The nanobody covers a largely helical face of a putative Fis-like DNA-binding protein from a Betaproteobacteria bacterium. Hydrophobic side chains occupy the middle of this surface, with a loop on one side and several arginines on the other. All structures and binding outcomes here come from computation, not measurement.

Target sequence: MSQNSGRPPRPEDTGIDETIRRSLDQYFKTLDGQQPHALYDMVIQAVERPLLDYVLAHYQGNISHAANALGITRNTLRKKLAQHQRSPAAISQRRASHSA

Starting nanobody: EVQLVESGGGLVQPGGSLRLSCVGSGRFFLESDVGWYRQAPGQEPEFLARIDPLRFADYADSVKGRFTISRDLAKSTVYLQMDYLKPEDTAVYYCNANNIILGREAWGQGTQVTVSS

Predicted starting complex, target first:
């Protein structure tokens, strides 16, 4: 039967409002009364990345179709994608220094 | 300023498991996307996984299904659970905290993972 004292949430039981709430509860606990700086951007950036990933995958990397579906310009989409790049720029710089 | 402390690397047999930890501190770390990268000698650095402050995760195709990233904001720690390890996973593993809002990032010093029989 069950091995846990409580059931983990099922995907259909977890909404984005609960996800945000749970993360912010832990965030404020860890800050222990210190003032946050950038809650708005922290939450928006975190939601934005999976949104962009999904839409880009849906349109097979087609920037124009993805931008249209998102309701933003192609230039805006490129800027946002650059902000979320997986590229390890600091590792690349470190490696280049060694290779010299 | 911001320092990341990695742990959990070591020597393991093929098919084995390891759990890497990356401990950070302060608002910088809590607000960062935290990820794991690796680099083997003579190879380009490779993105493995990242997890944001809402705990949304993103994985490289090469490790999807074998590696799991998780985050405990209360302990200011990010974990990489690595299962079914292969000799090809041998590399130095680096933790990265990328605070997009501040436009700054921090790297750990790296931890060696060696998979060999």
């Amino acid at each position: 039967m069950s091995q846990n004292s409580g059931r983990p949430p099922r995907p259909e039981d977890t909404g984005i409002d609960e996800t945000i709430r749970r993360s912010l509860d832990q965030y404020f606990k860890t800050l222990d009364g210190q003032q946050p700086h950038a809650l708005y951007d922290m939450v928006i950036q975190a939601v934005e990345r999976p949104l962009l990933d999904y839409v880009l995958a849906h349109y097979q990397g087609n920037i124009s179709h993805a931008a249209n579906a998102l309701g933003i310009t192609r230039n805006t989409l490129r800027k946002k994608l650059a902000q979320h790049q997986r590229s390890p720029a600091a590792i690349s710089q470190r490696r280049a220094s060694h290779s010299a | 300023e911001v320092q990341l402390v990695e742990s959990g690397g070591g020597l393991v047999q093929p098919g084995g498991s390891l759990r890497l930890s990356c401990v950070g501190s302060g608002r910088f770390f809590l607000e960062s996307d935290v990820g794991w990268y690796r680099q083997a000698p003579g190879q380009e650095p490779e993105f493995l996984a990242r997890i944001d402050p809402l705990r949304f995760a993103d994985y490289a195709d090469s490790v999807k299904g074998r590696f799991t990233i998780s985050r405990d904001l209360a302990k200011s720690t990010v974990y990489l659970q690595m299962d079914y390890l292969k000799p090809e996973d041998t590399a130095v593993y680096y933790c990265n905290a990328n605070n997009i809002i501040l436009g700054r990032e921090a790297w750990g010093q790296g931890t060696q993972v060696t998979v060999s029989s």

Numbering is sequential along each chain, without an antibody scheme. Mutations are always in the nanobody, and each step modifies the incumbent, the best design so far.

## Step 1: R27S and D52S

With R27S and D52S, predicted binding comes out about equal to the incumbent's. In CDR1, R27 hydrogen-bonds to target H37 and the Q35 backbone, which serine only brushes. In CDR2, S52 still touches target A46 but loses the salt bridge to R49. New backbone hydrogen bonds from nanobody E31 to target H37 and A38 may compensate. Neither mutation is kept.

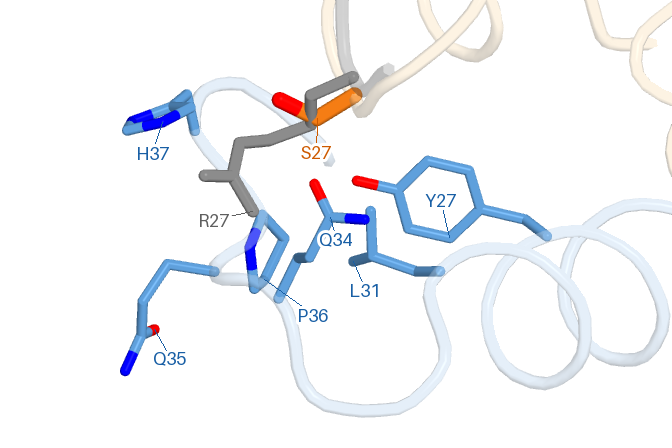
R27S near target Y27, L31 and Q34–H37, with the old side chain gray, the new one orange and target residues blue. Here and below, any dashes link polar atoms that lie close in one sampled model; a bond that most other predictions lack is treated as absent in the text.

## Step 2: L30G and R50K

L30G plus R50K versus the incumbent: weaker in the prediction. CDR1's L30 rests against target Y27, T30 and L31, and glycine gives up nearly all of that. In CDR2, K50 keeps the hydrogen bond to the target's H84 backbone and remains a positive charge near target R49. Lost packing is a plausible cause, though neither mutation is isolated.

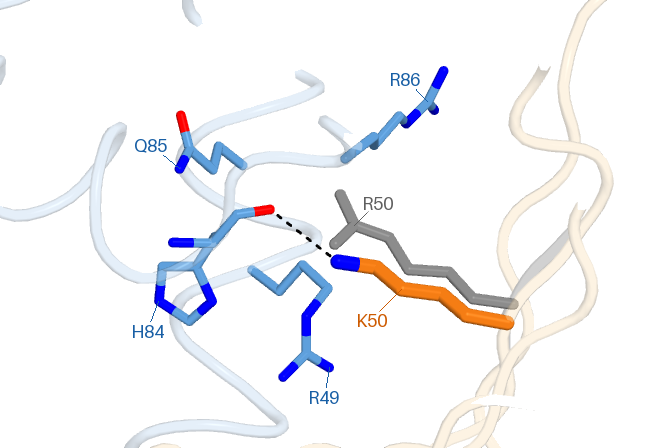
R50K beside target R49, H84, Q85 and R86.

## Step 3: L54R

In silico, the L54R variant's affinity declines sharply. CDR2's L54 lies against target I20 and A46, while the arginine variant has no reliable pose. A long, charged side chain probably suits this hydrophobic patch poorly.

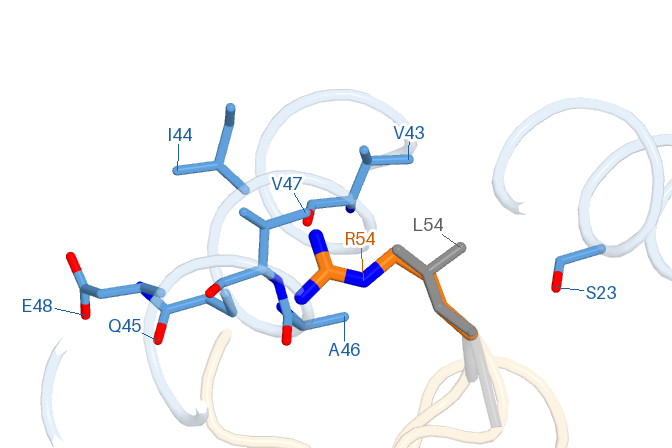
L54R laid onto the earlier design's pose, with target S23 and V43–E48.

## Step 4: F56Y

F56Y is predicted to weaken binding greatly. In CDR2, F56 contacts target T19, V47 and P50. Tyrosine adds only a hydroxyl, which may lack room or a polar partner here, but the modelled complex is too uncertain to say.

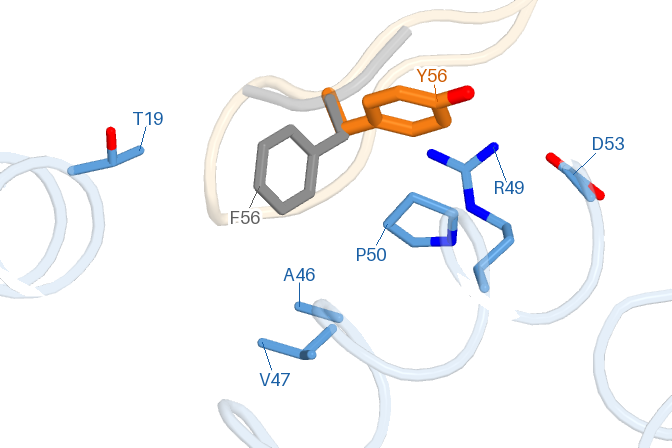
F56Y among target T19, A46, V47, R49, P50 and D53.

## Step 5: L30K and I101V

With L30K and I101V, computed binding comes out weaker than the incumbent's. K30 trades leucine's packing for a hydrogen bond to the target's T30 backbone. In CDR3, the shorter V101 keeps target A38 and D41 but loses M42. Both give up nonpolar contact, so either could be responsible.

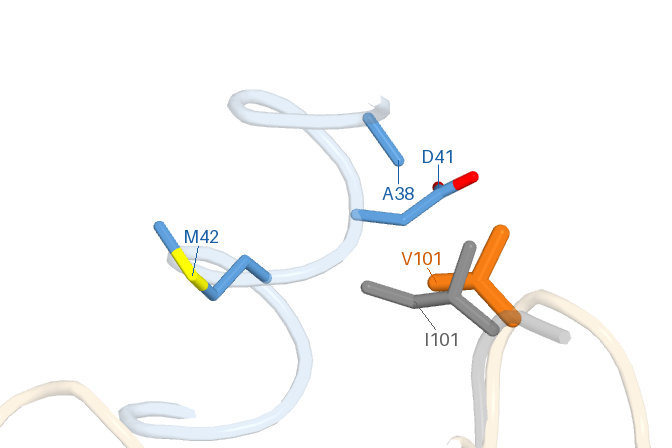
I101V beside target A38, D41 and M42.

## Step 6: L54Q and I100V

L54Q plus I100V versus the incumbent: predicted to be far weaker, with no dependable pose. Glutamine puts a polar amide at leucine's hydrophobic site, while valine shortens a CDR3 residue that touched target Q45, Q83 and H84. Step 3 makes position 54 the likelier cause, without establishing it.

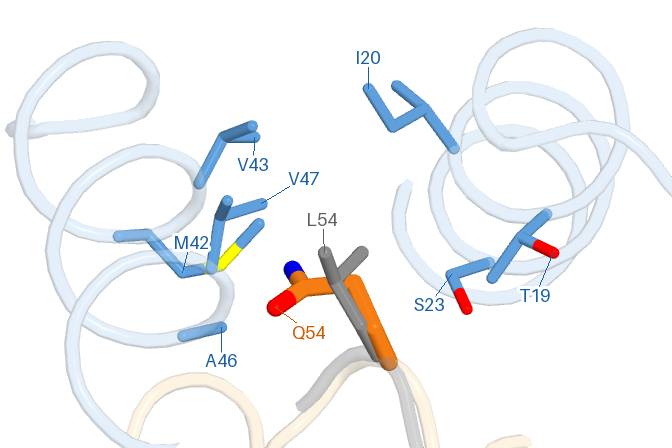
L54Q laid onto the earlier design's pose, with target T19, I20, S23, M42, V43, A46 and V47.

## Step 7: E31P and L54F

In silico, affinity falls steeply with E31P and L54F, and the placement becomes uncertain. Proline cannot make E31's side-chain hydrogen bond to target Y27 and may distort CDR1. Phenylalanine is hydrophobic but bulkier than leucine. Their effects cannot be separated.

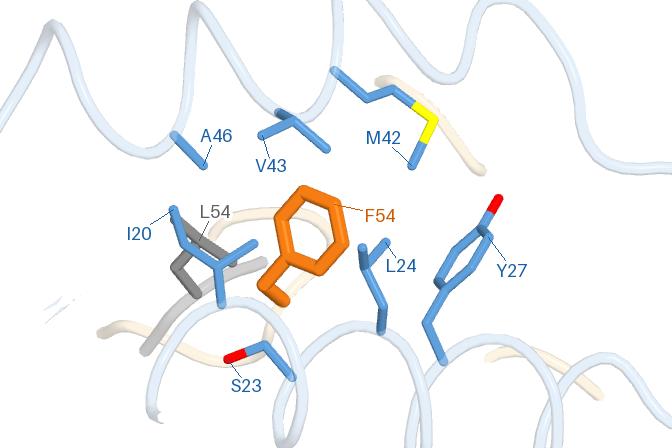
L54F among target I20, S23, L24, Y27, M42, V43 and A46.

## Step 8: R27S

R27S alone weakens predicted binding. Serine appears too short to replace arginine's packing on target L31 and H37 or its hydrogen bonds to the Q35–H37 loop. Nanobody E31 gains a bond to that loop's backbone, apparently not enough to compensate.

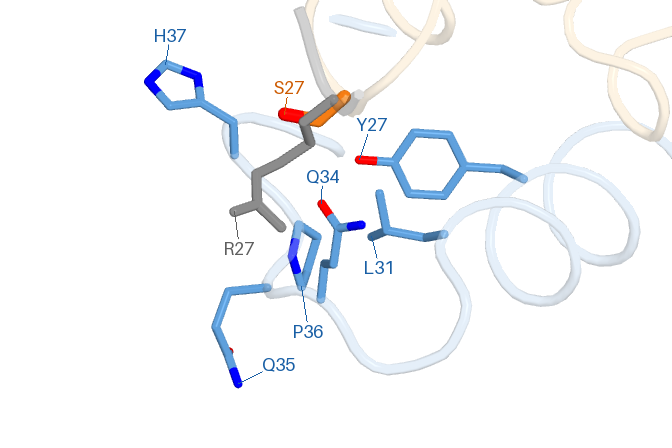
R27S facing target Y27, L31 and Q34–H37.

## Step 9: D52S

With D52S alone, modelled binding comes out level with the incumbent's. Contact with target A46 survives and the salt bridge to R49 goes, suggesting that this bridge adds little. The contacts do not clearly explain why D52S offsets R27S in step 1. The starting design remains the incumbent.

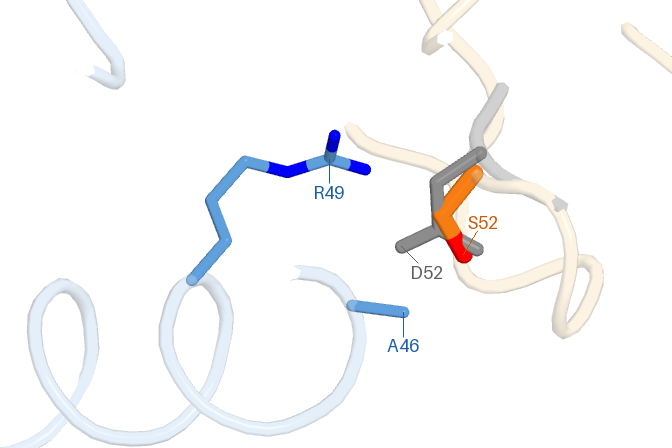
D52S beside target A46 and R49.

## Step 10: E31D

E31D versus the incumbent: stronger in the prediction. Aspartate keeps the hydrogen bond to target Y27 and the contact with M42, using a shorter, less flexible side chain. Nanobody L54 gains packing on target S23 and M42 and a backbone hydrogen bond to S23, while D52 loses its salt bridge. A better seating of CDR2 may contribute, although similar shifts appear in weaker variants. E31D is carried forward.

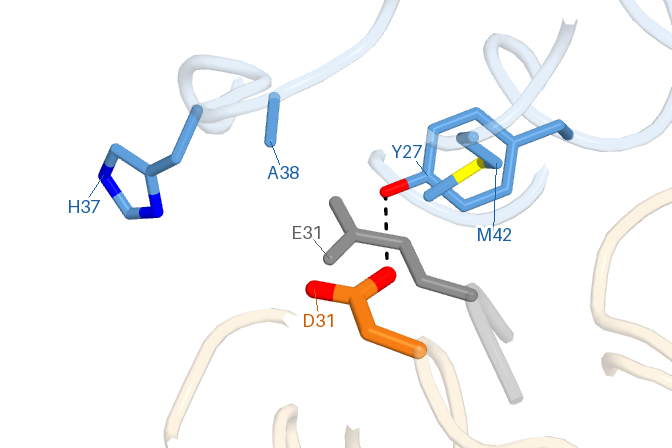
E31D near target Y27, H37, A38 and M42.

## Step 11: L30M

In silico, the L30M variant's affinity is on par with the incumbent's. Methionine covers target Y27 and T30 as leucine does, and also reaches L31. This site seems to accept different nonpolar shapes. Leucine stays.

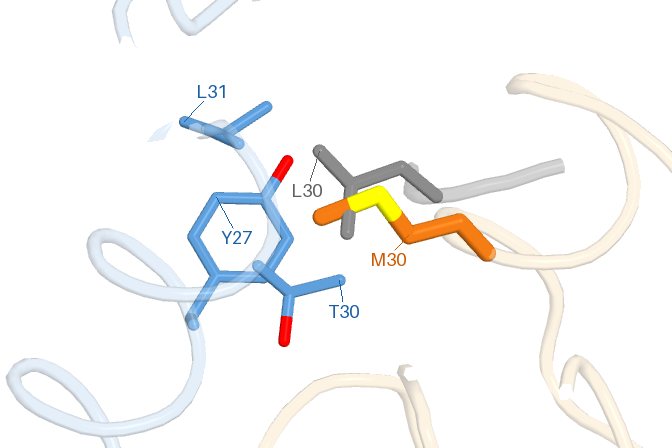
L30M against target Y27, T30 and L31.

## Step 12: R27Q and P53R

R27Q with P53R greatly weakens computed binding. Glutamine loses arginine's hydrogen bonds to the target loop. R53 keeps proline's contact with target M42 and adds a bond to the H37 backbone, but removing proline may loosen CDR2. Either change could account for the drop.

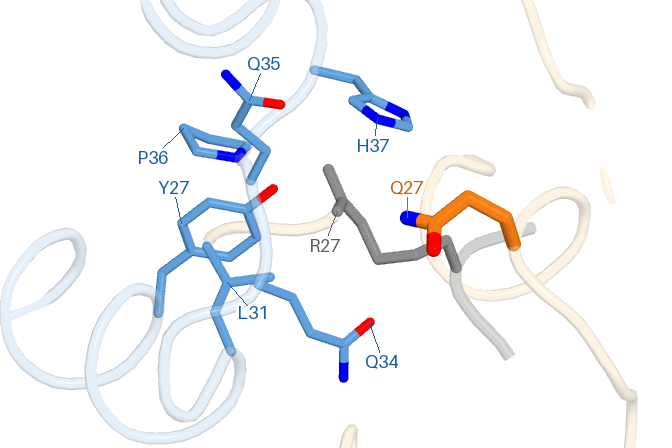
R27Q near target Y27, L31 and Q34–H37.

## Step 13: L54Y and Y59N

With L54Y and Y59N, predicted binding comes out far weaker than the incumbent's. L54 by now nestles among target S23, L24, M42, V43 and A46. Tyrosine keeps most of these and reaches target Y27 and L39, while N59 in CDR2 loses a backbone hydrogen bond to target R86. The ring may crowd the site, but the contacts alone do not explain so large a loss.

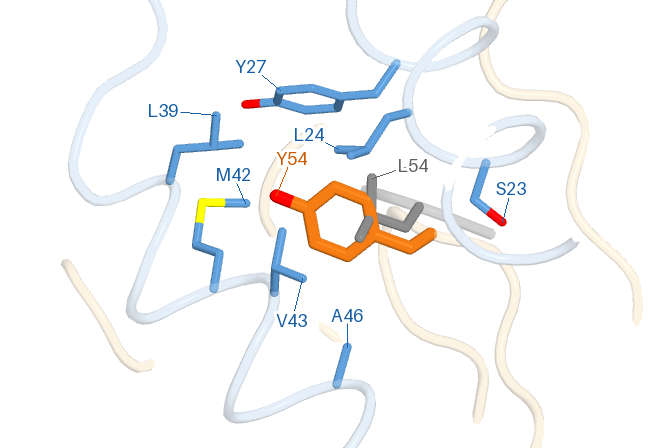
L54Y among target S23, L24, Y27, L39, M42, V43 and A46.

## Step 14: D58T

D58T versus the incumbent: computed to be weaker. CDR2's D58 touches target R49 and forms a salt bridge with R86. Neutral threonine loses that pairing, and nanobody F47 and Y59 also let go of R86. Negative charge seems useful here despite the nearby target D53.

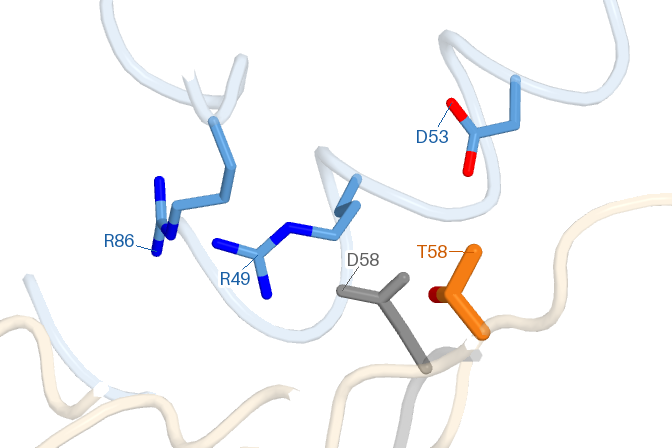
D58T near target R49, D53 and R86.

## Step 15: R27Y and F56M

In silico, affinity drops far below the incumbent's with R27Y and F56M. The new tyrosine still bonds to the target's Q35 backbone but loses L31 and the hydrogen bond to H37. Methionine keeps target A46 and loses T19. Both positions have been sensitive before, so either may contribute.

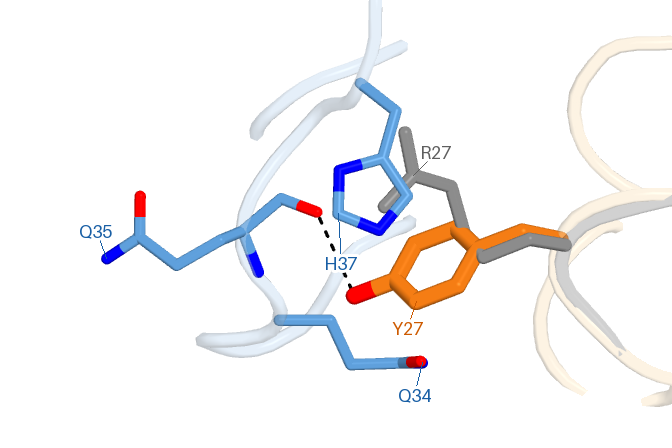
R27Y with target Q34, Q35 and H37, the old binder laid onto the new pose.

## Step 16: R50G and I100R

R50G with I100R improves predicted binding. R50 hydrogen-bonds to the target backbone at H84 and Q85, but places positive charge beside target R49 and R86. Glycine removes both the bonds and that likely repulsion, and nanobody D58 gains a salt bridge to R49. Meanwhile R100 hydrogen-bonds to target Q45, which isoleucine only grazed. Neither mutation can be credited alone, and both are carried forward.

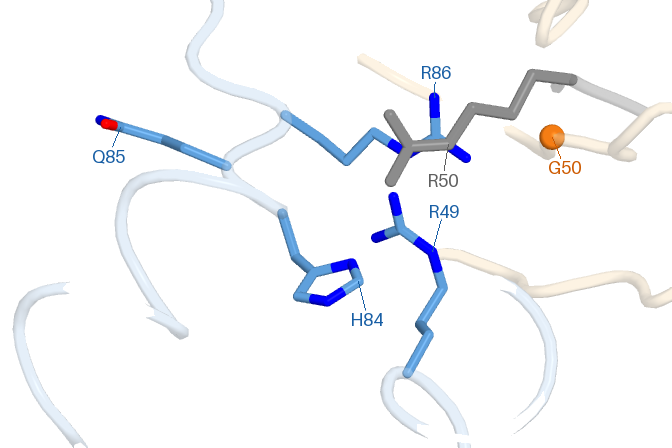
R50G beside target R49, H84, Q85 and R86.

## Step 17: L54V

With L54V, modelled binding comes out weaker than the incumbent's. Valine retains target S23 and M42 but no longer reaches L24, V43 or A46. It is nonpolar like leucine, yet appears to underfill the site.

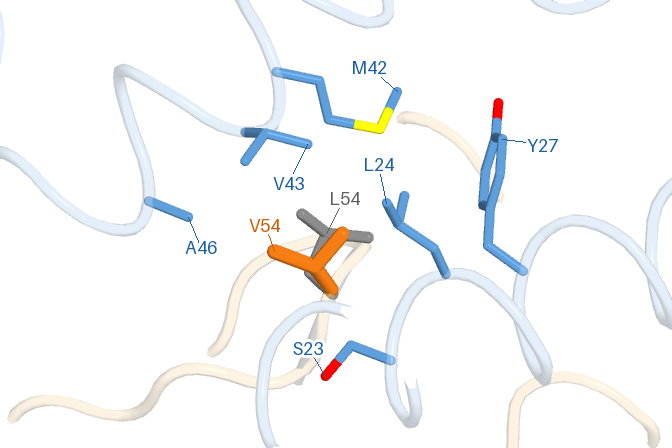
L54V among target S23, L24, Y27, M42, V43 and A46.

## Step 18: R27H and L54Y

R27H plus L54Y versus the incumbent: far weaker in the prediction, with no trustworthy pose. Histidine lacks arginine's reach toward the target loop, and tyrosine again puts a large ring in leucine's place. This fits earlier results at both positions without isolating either.

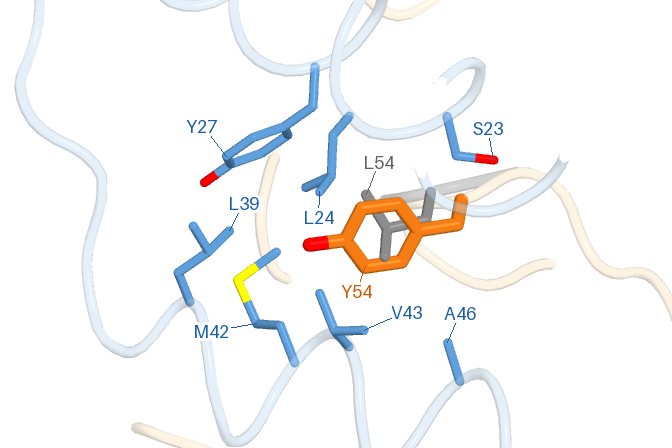
L54Y with target S23, L24, Y27, L39, M42, V43 and A46.

## Step 19: L30I and E105D

In silico, affinity with L30I and E105D matches the incumbent's. Isoleucine keeps target Y27 and T30 but loses L31. In CDR3, D105 forms a salt bridge with target R94, where glutamate had no lasting contact. The changes may be individually minor or may cancel, and neither is kept.

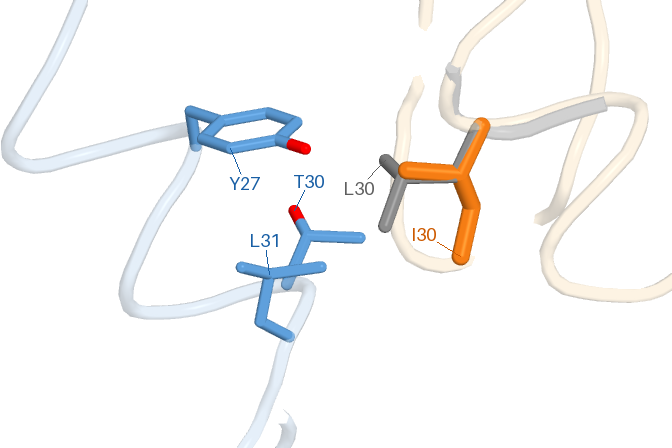
L30I against target Y27, T30 and L31.

## What this target wants

The best design is the step 16 incumbent, carrying E31D, R50G and I100R. It is predicted to bind far more strongly than the start, with a confidently modelled interface.

Final nanobody: EVQLVESGGGLVQPGGSLRLSCVGSGRFFLDSDVGWYRQAPGQEPEFLAGIDPLRFADYADSVKGRFTISRDLAKSTVYLQMDYLKPEDTAVYYCNANNRILGREAWGQGTQVTVSS

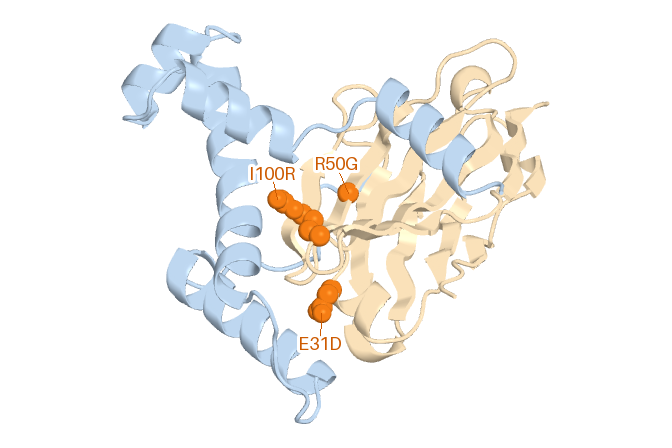
The final complex, with the target pale blue, the nanobody pale orange and side chains that differ from the start as orange spheres.

The predictions favor a closely fitted hydrophobic center in CDR2. Leucine at 54 fills the patch around target L24, M42, V43 and A46, flanked by nanobody P53 and F56. Valine and arginine at 54 each lower predicted binding, as does every pair with glutamine or an aromatic there. At 56, avoid even the added hydroxyl of tyrosine.

In CDR1, they favor arginine at 27 to reach the target's Q35 backbone, and aspartate at 31 to hydrogen-bond with target Y27. Position 30 appears to need a sizeable nonpolar side chain, with some freedom of shape.

Facing target R49 and R86, they favor keeping the negative charge of D58, while that of D52 looks dispensable. They also favor glycine at 50, which clears positive charge from this basic patch, together with arginine at 100 reaching target Q45, though the evidence supports those two only as a pair.